Interviewer: What is the target, and where is its site?

Designer: It is the mitochondrial APOPT family protein CG14806 from Panheteroptera. The site is mostly helical, bordered by strands and a loop.

Interviewer: The target sequence is MAVCKRLLVKRLPTKALAVRRVSSTQREKEGLMMMNQDLVGPPNPISNIRPITFHVPKNETTVEKELRLRRQKVQAWHEDFWTKHNTAFIKERKAFEESHSLKGASLGADEMSIFYKQFLDKYWHKHLAYNYEWYKHNFALLRLSFKVEVERFVSKLFNR

The starting design, an 88-residue minibinder, is MLSEELEIQFIQFKMFLFFIYKRFALNSNFSKEEKKEAFEIADKLFQEIKKAMKELGKDGDDSVELQQMESIFENQFKIYKKAFKNYK

Co-folded model of the target and the binder:
């Protein structure tokens, strides 16, 4: 669906759009975010990943807790991967520059392109595995979010 | 919300494809023409991912998951962009 920015901003209340996108859209995690007042900090300078403190809902159910803990685990997994990967990048770039620089002059873009291609090629298996695991994690989170959404919908029907 | 989660899953799949075609562009066993074609496909996927993430973001910062996805995409893109600076 194409985003008609003018039409969406003017024609639909945000709530109506959120409902069409599945229970308060903006948050695939409104199913996820029925729990959220999540706190997001600034990006970690090494990983570029923002730390997240996930909200604990009042009267959190077992399924809601399982979702929250899985989100925490996935976040920590992202942070760990990018910390290690970016640390390796910084270290290996410096080593390449030192071994290929004469008279301490900086290397040009064409010379550094060689390093970047070598680095991507060296770590491609780890990147592939990372993206595959990330896809699996997102699928697991989707399944848990669906369970939470169903649980909450049923609870509302019984007016508890 | 599940619709948004499904859209995120779709974007994730495109990121997976982007990574694969990025690798093809680097593969020394491919001809220069094949590598250029792989790069062009990767660049199109990159643009589609950017567009999809922008469309998914509604009135600014909207979700933790989207912000996380953007940070991860930036990490992957930074090195990719530098490696393929001269393919244009």
């Amino acid at each position: 669906m194409a985003v008609c920015k003018r039409l969406l901003v003017k024609r639909l209340p945000t709530k109506a759009l959120a409902v069409r996108r599945v229970s308060s859209t903006q948050r695939e995690k409104e199913g996820l975010m029925m729990m959220n007042q999540d706190l997001v900090g600034p990006p970690n300078p090494i990983s570029n990943i923002r730390p997240i403190t996930f909200h604990v809902p009042k009267n959190e159910t077992t399924v809601e807790k399982e979702l929250r803990l899985r989100r925490q685990k996935v976040q920590a997994w992202h942070e760990d991967f990018w910390t290690k990967h970016n640390t390796a990048f910084i270290k290996e770039r410096k080593a390449f520059e030192e071994s290929h620089s004469l008279k301490g002059a900086s290397l040009g873009a064409d010379e550094m392109s060689i390093f970047y291609k070598q680095f991507l090629d060296k770590y491609w298996h780890k990147h592939l595995a990372y993206n595959y695991e990330w896809y699996k994690h997102n699928f697991a989170l989707l399944r848990l979010s669906f369970k939470v959404e169903v649980e909450r919908f049923v609870s509302k029907l019984f007016n508890r | 919300m599940l619709s948004e989660e499904l859209e995120i899953q779709f974007i994730q799949f495109k990121m997976f494809l982007f990574f694969i075609y990025k690798r093809f562009a680097l593969n020394s066993n491919f001809s220069k023409e094949e590598k250029k074609e792989a790069f062009e496909i990767a660049d199109k996927l990159f643009q589609e991912i950017k567009k999809a993430m922008k469309e998914l973001g509604k009135d600014g910062d909207d979700s933790v998951e989207l912000q996380q996805m953007e940070s991860i995409f930036e990490n992957q893109f930074k090195i990719y962009k530098k490696a393929f600076k001269n393919y244009k």

How are changes to the binder judged?

Designer: Each mutant is compared with the reference, the best design so far. Structures and binding outcomes alike are computed, not measured.

Interviewer: What about F to N at position 16, I to L at 72 and K to F at 85?

Designer: Predicted affinity decreases. The pose shifts, N16 barely reaches the target, and L72 gains target I49 but loses W82 and Y130. Poorer hydrophobic packing may be responsible.

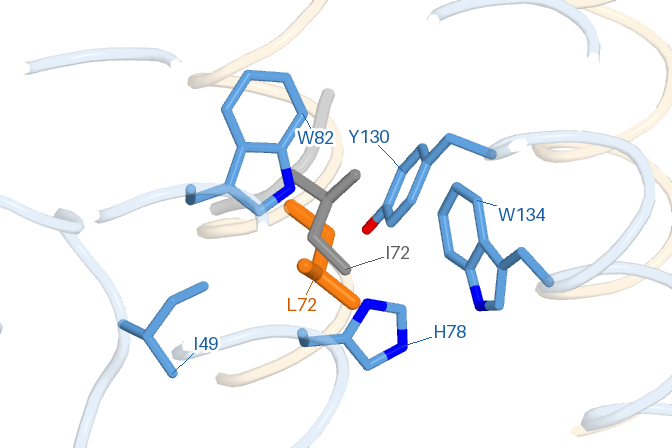
I to L at 72 near target H78, W82 and W134, with the old side chain gray, the new orange and target residues blue. These views use one predicted model apiece and draw its polar contacts as dashes; the description keeps to bonds found in a majority of the models.

Interviewer: And F to L at 16, S to D at 28 and I to R at 79?

Designer: This is a predicted gain and becomes the reference. In a shifted pose, R79 hydrogen-bonds to target N86 and packs against F89 and Y116, plausibly because arginine combines a greasy stem with a polar tip. L16 keeps target N131 and Y132, while D28 makes no steady contact. No single change can take the credit.

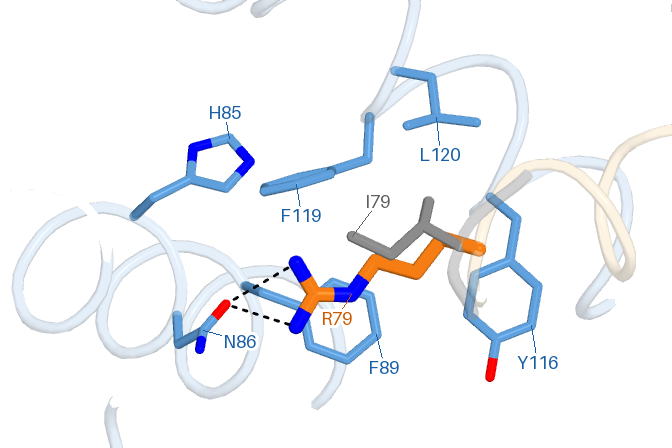
I to R at 79, with target N86, F89 and Y116.

Interviewer: F to Q at 19, D to Y at 62 and Q to T at 68?

Designer: Predicted affinity increases, so these are carried forward too. Q19 and T68 keep their predecessors' partners, and Y62 removes a negative charge near target E28, perhaps easing repulsion. Binder K22 gains a hydrogen bond to target H127, and binder R23 regains a salt bridge with D121.

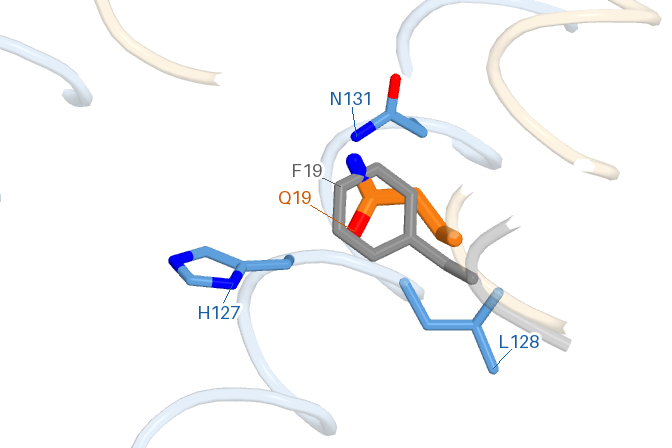
F to Q at 19, with target H127, L128 and N131.

Interviewer: R to K at 23, K to T at 82 and F to G at 84?

Designer: The mutant is predicted to be deleterious. K23 keeps the charge but loses the bridge to target D121. T82 still meets target Y116, while G84 may destabilize the binder's helix.

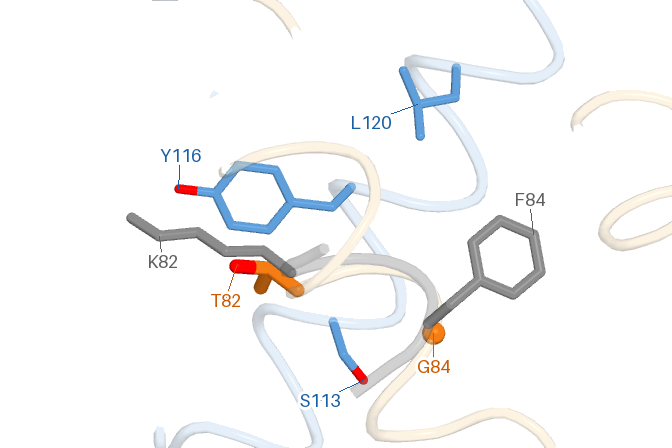
K to T at 82 and F to G at 84, with target S113, Y116 and L120.

Interviewer: L to F at 16, K to R at 22 and D to T at 61?

Designer: That is expected to reduce affinity. F16 recovers target L128, but Q19 loses L128 and N131. R22 trades the hydrogen bond to target H127 for packing against L120, possibly a poor exchange.

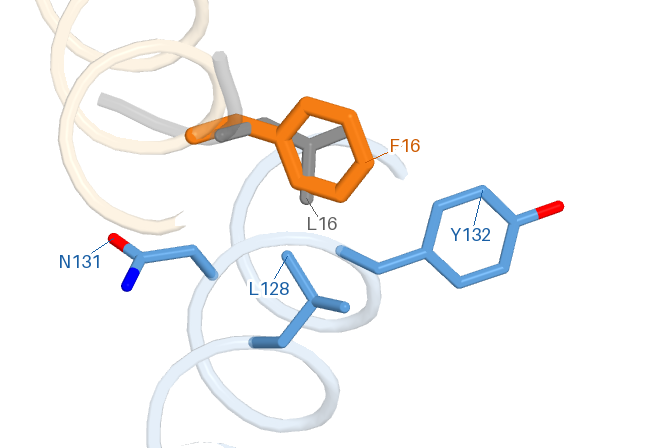
L to F at 16, with target L128, N131 and Y132.

Interviewer: I to G at 8, Q to M at 19 and Y to F at 62?

Designer: A large predicted loss. M19 moves from target L128 and N131 toward W124, and binder L16 loses its packing. Positions 8 and 62 hardly touch the target, though glycine could weaken the first helix.

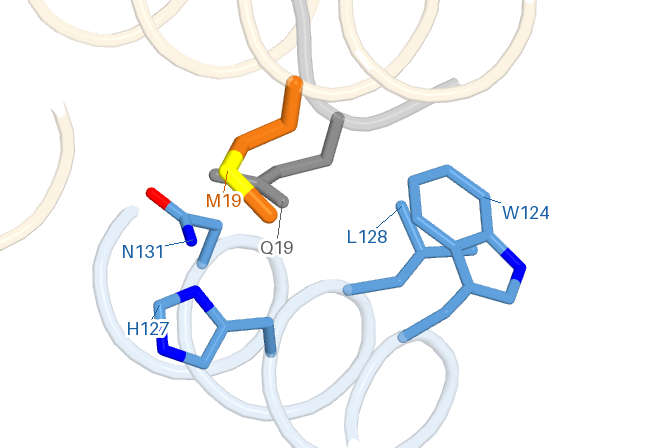
Q to M at 19, with target W124, H127, L128 and N131.

Interviewer: Q to G at 9, V to A at 64 and N to V at 86?

Designer: Predicted affinity falls. G9 forfeits hydrogen bonds to the target backbone at Y135 and F139, and V86 cannot hydrogen-bond to target D110. A64 retains target D38 and I52, so the polar losses seem likelier causes.

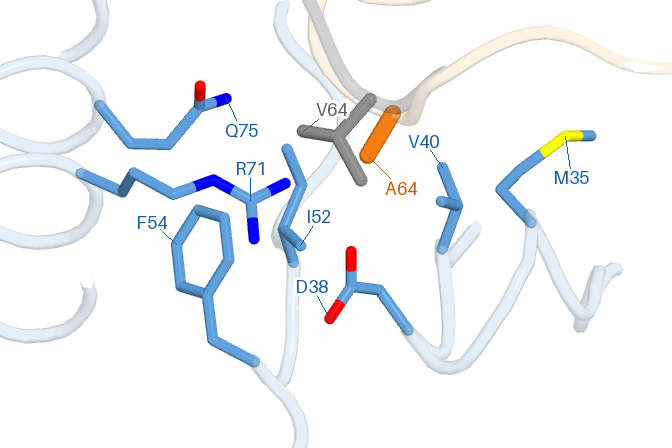
V to A at 64, with target D38 and I52.

Interviewer: M to H at 15, L to M at 16 and T to I at 68?

Designer: These are expected to reduce affinity sharply. H15 and M16 only graze the target, loosening the packing around its W134 and Y132. I68 reaches target I52 but lacks the hydroxyl that bonded to Q75.

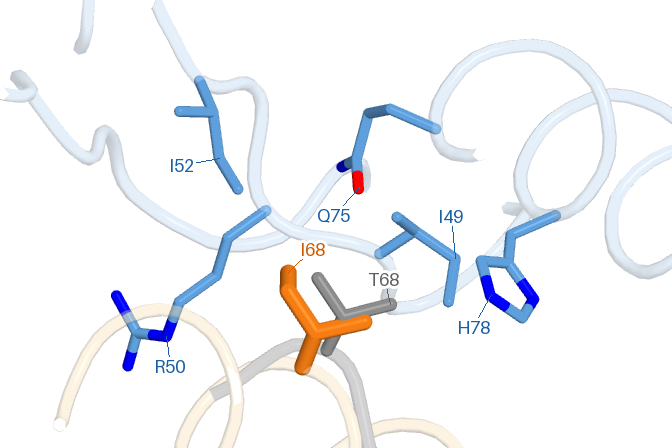
T to I at 68, with target I52, Q75 and H78.

Interviewer: L to I at 16, I to R at 20 and Q to F at 76?

Designer: The mutant is predicted to be neutral. I16 adds target Y135, R20 meets L128, and F76 adds H127 and Y130. Binder F13 and M15 lose their packing, which may cancel those additions.

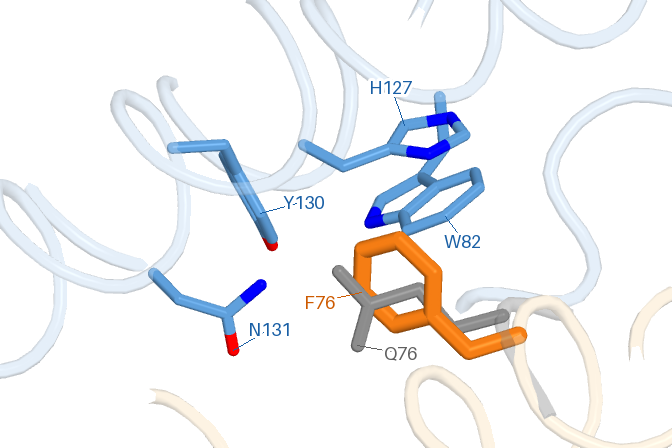
Q to F at 76, with target W82, H127 and Y130.

Interviewer: K to T at 22, I to W at 72 and K to M at 85?

Designer: A predicted loss. T22 drops the bond to target H127. W72 hydrogen-bonds to target N131 but gives up H78 and Y130, suggesting that its bulk fits this aromatic cluster poorly. Two bonds to target N48 also disappear.

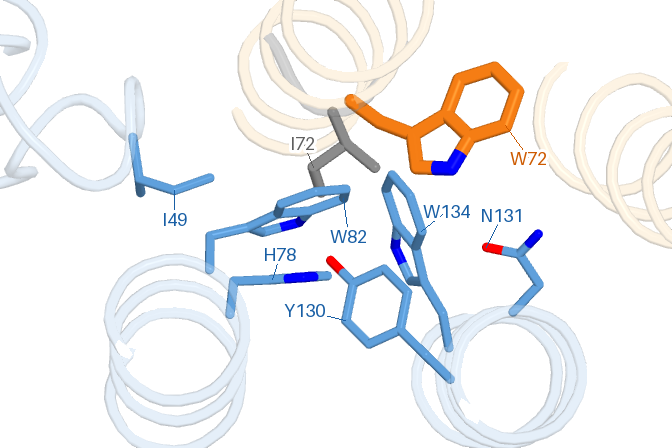
I to W at 72, with target H78, W82, Y130, N131 and W134.

Interviewer: L to W at 26, S to W at 63 and A to E at 83?

Designer: Predicted affinity decreases greatly. W26 keeps its partners, W63 only brushes target M35, and E83 loses target K117. The pose shifts and binder K22 loses its hydrogen bond, perhaps because three larger side chains are hard to accommodate.

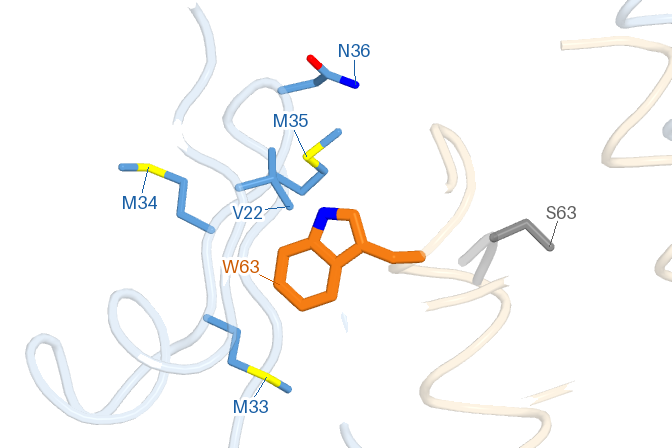
S to W at 63, with target M35 and N36.

Interviewer: Q to G at 9, L to I at 26 and K to L at 82?

Designer: This is predicted to be deleterious. G9 again loses its bonds to the target backbone, and binder L2 and L6 release target F146 and L142. I26 swaps target K117 for D121, and L82 keeps Y116.

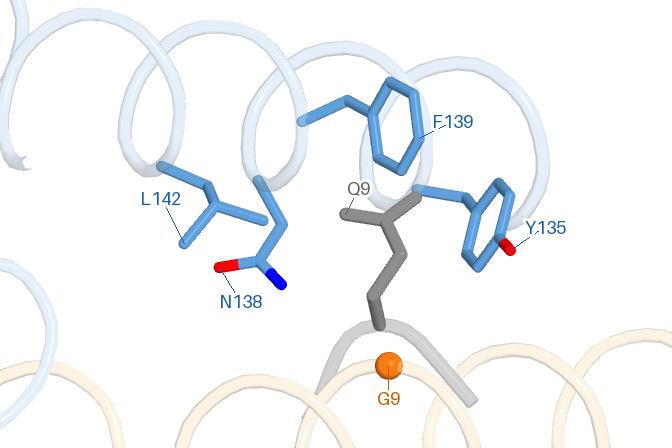
Q to G at 9, with target Y135, N138, F139 and L142.

Interviewer: E to D at 5, I to Y at 8 and F to V at 84?

Designer: Predicted affinity is essentially unchanged. D5 and Y8 now pack against target L142 and N138, but binder L6 loses L142 and Q9 loses F139, apparently an even trade.

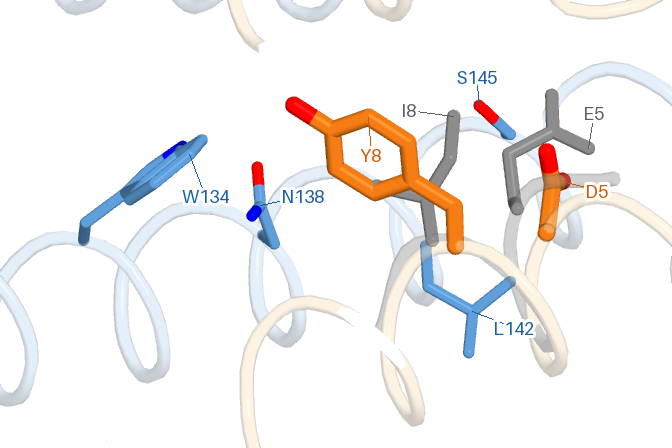
E to D at 5 and I to Y at 8, with target N138 and L142.

Interviewer: M to Q at 1, L to Y at 16 and Q to W at 67?

Designer: The predicted effect is neutral. Q1 hydrogen-bonds to target E149, Y16 adds L128, and W67 exchanges M35 for K15 and V40. The contacts don't explain why these additions bring nothing.

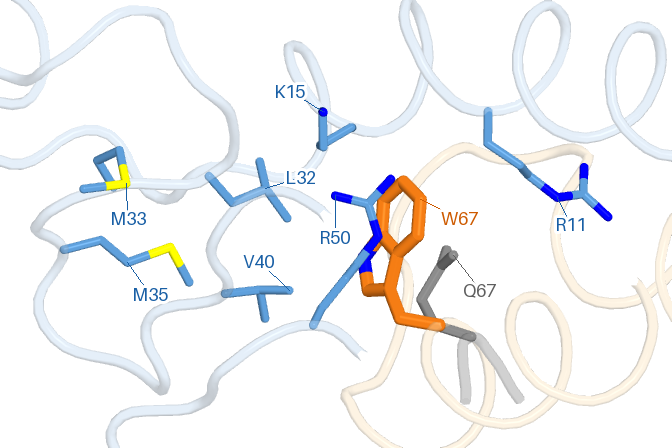
Q to W at 67, with target K15, M35, V40 and R50.

Interviewer: M to L at 15, R to I at 23 and V to A at 64?

Designer: These are expected to reduce affinity. L15 keeps target W134, but A64 loses D38 and I23 cannot pair with D121. Both replacements of R23 break that bridge and accompany predicted losses, suggesting it matters.

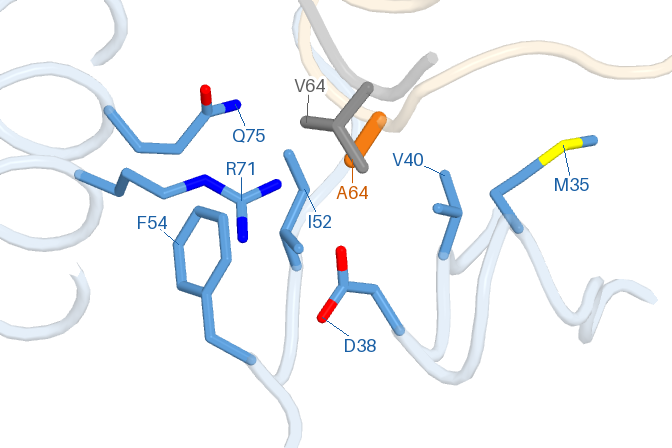
V to A at 64, with target D38, V40 and I52.

Interviewer: Which design is best overall?

Designer: The third mutant, carrying L16, Q19, D28, Y62, T68 and R79. It is a large predicted gain over the start, with a confidently modelled interface. Its sequence is MLSEELEIQFIQFKMLLFQIYKRFALNDNFSKEEKKEAFEIADKLFQEIKKAMKELGKDGDYSVELQTMESIFENQFKRYKKAFKNYK

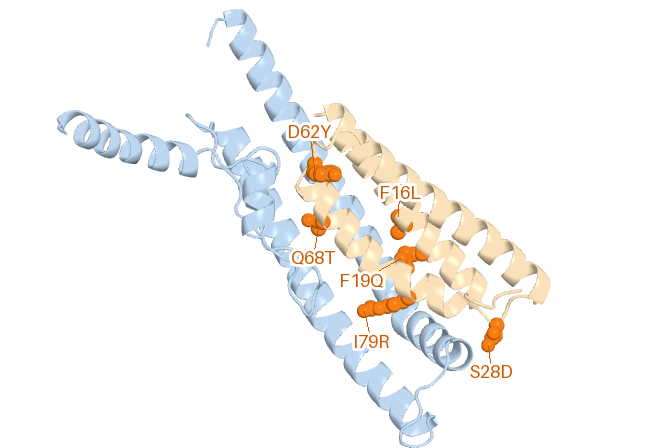
The final complex, target pale blue and binder pale orange, with changed side chains as orange spheres.

Interviewer: What does this target want from a binder?

Designer: The predictions favor two helices combining hydrophobic packing with well-placed polar groups. On the first, Q9 bonds to the target backbone, M15 covers W134, Q19 lies against H127 and L128, K22 bonds to H127, and R23 pairs with D121. Position 16 suits leucine, with isoleucine and tyrosine apparently tolerated.

On the other, they favor valine at 64, a hydrogen-bonding side chain at 68 for target Q75, isoleucine at 72 among the aromatics, and arginine at 79 for target N86. They disfavor glycine in the helices, losing those polar contacts, and combined bulk at 26, 63 and 83. Since changes always come in threes, each preference remains an inference.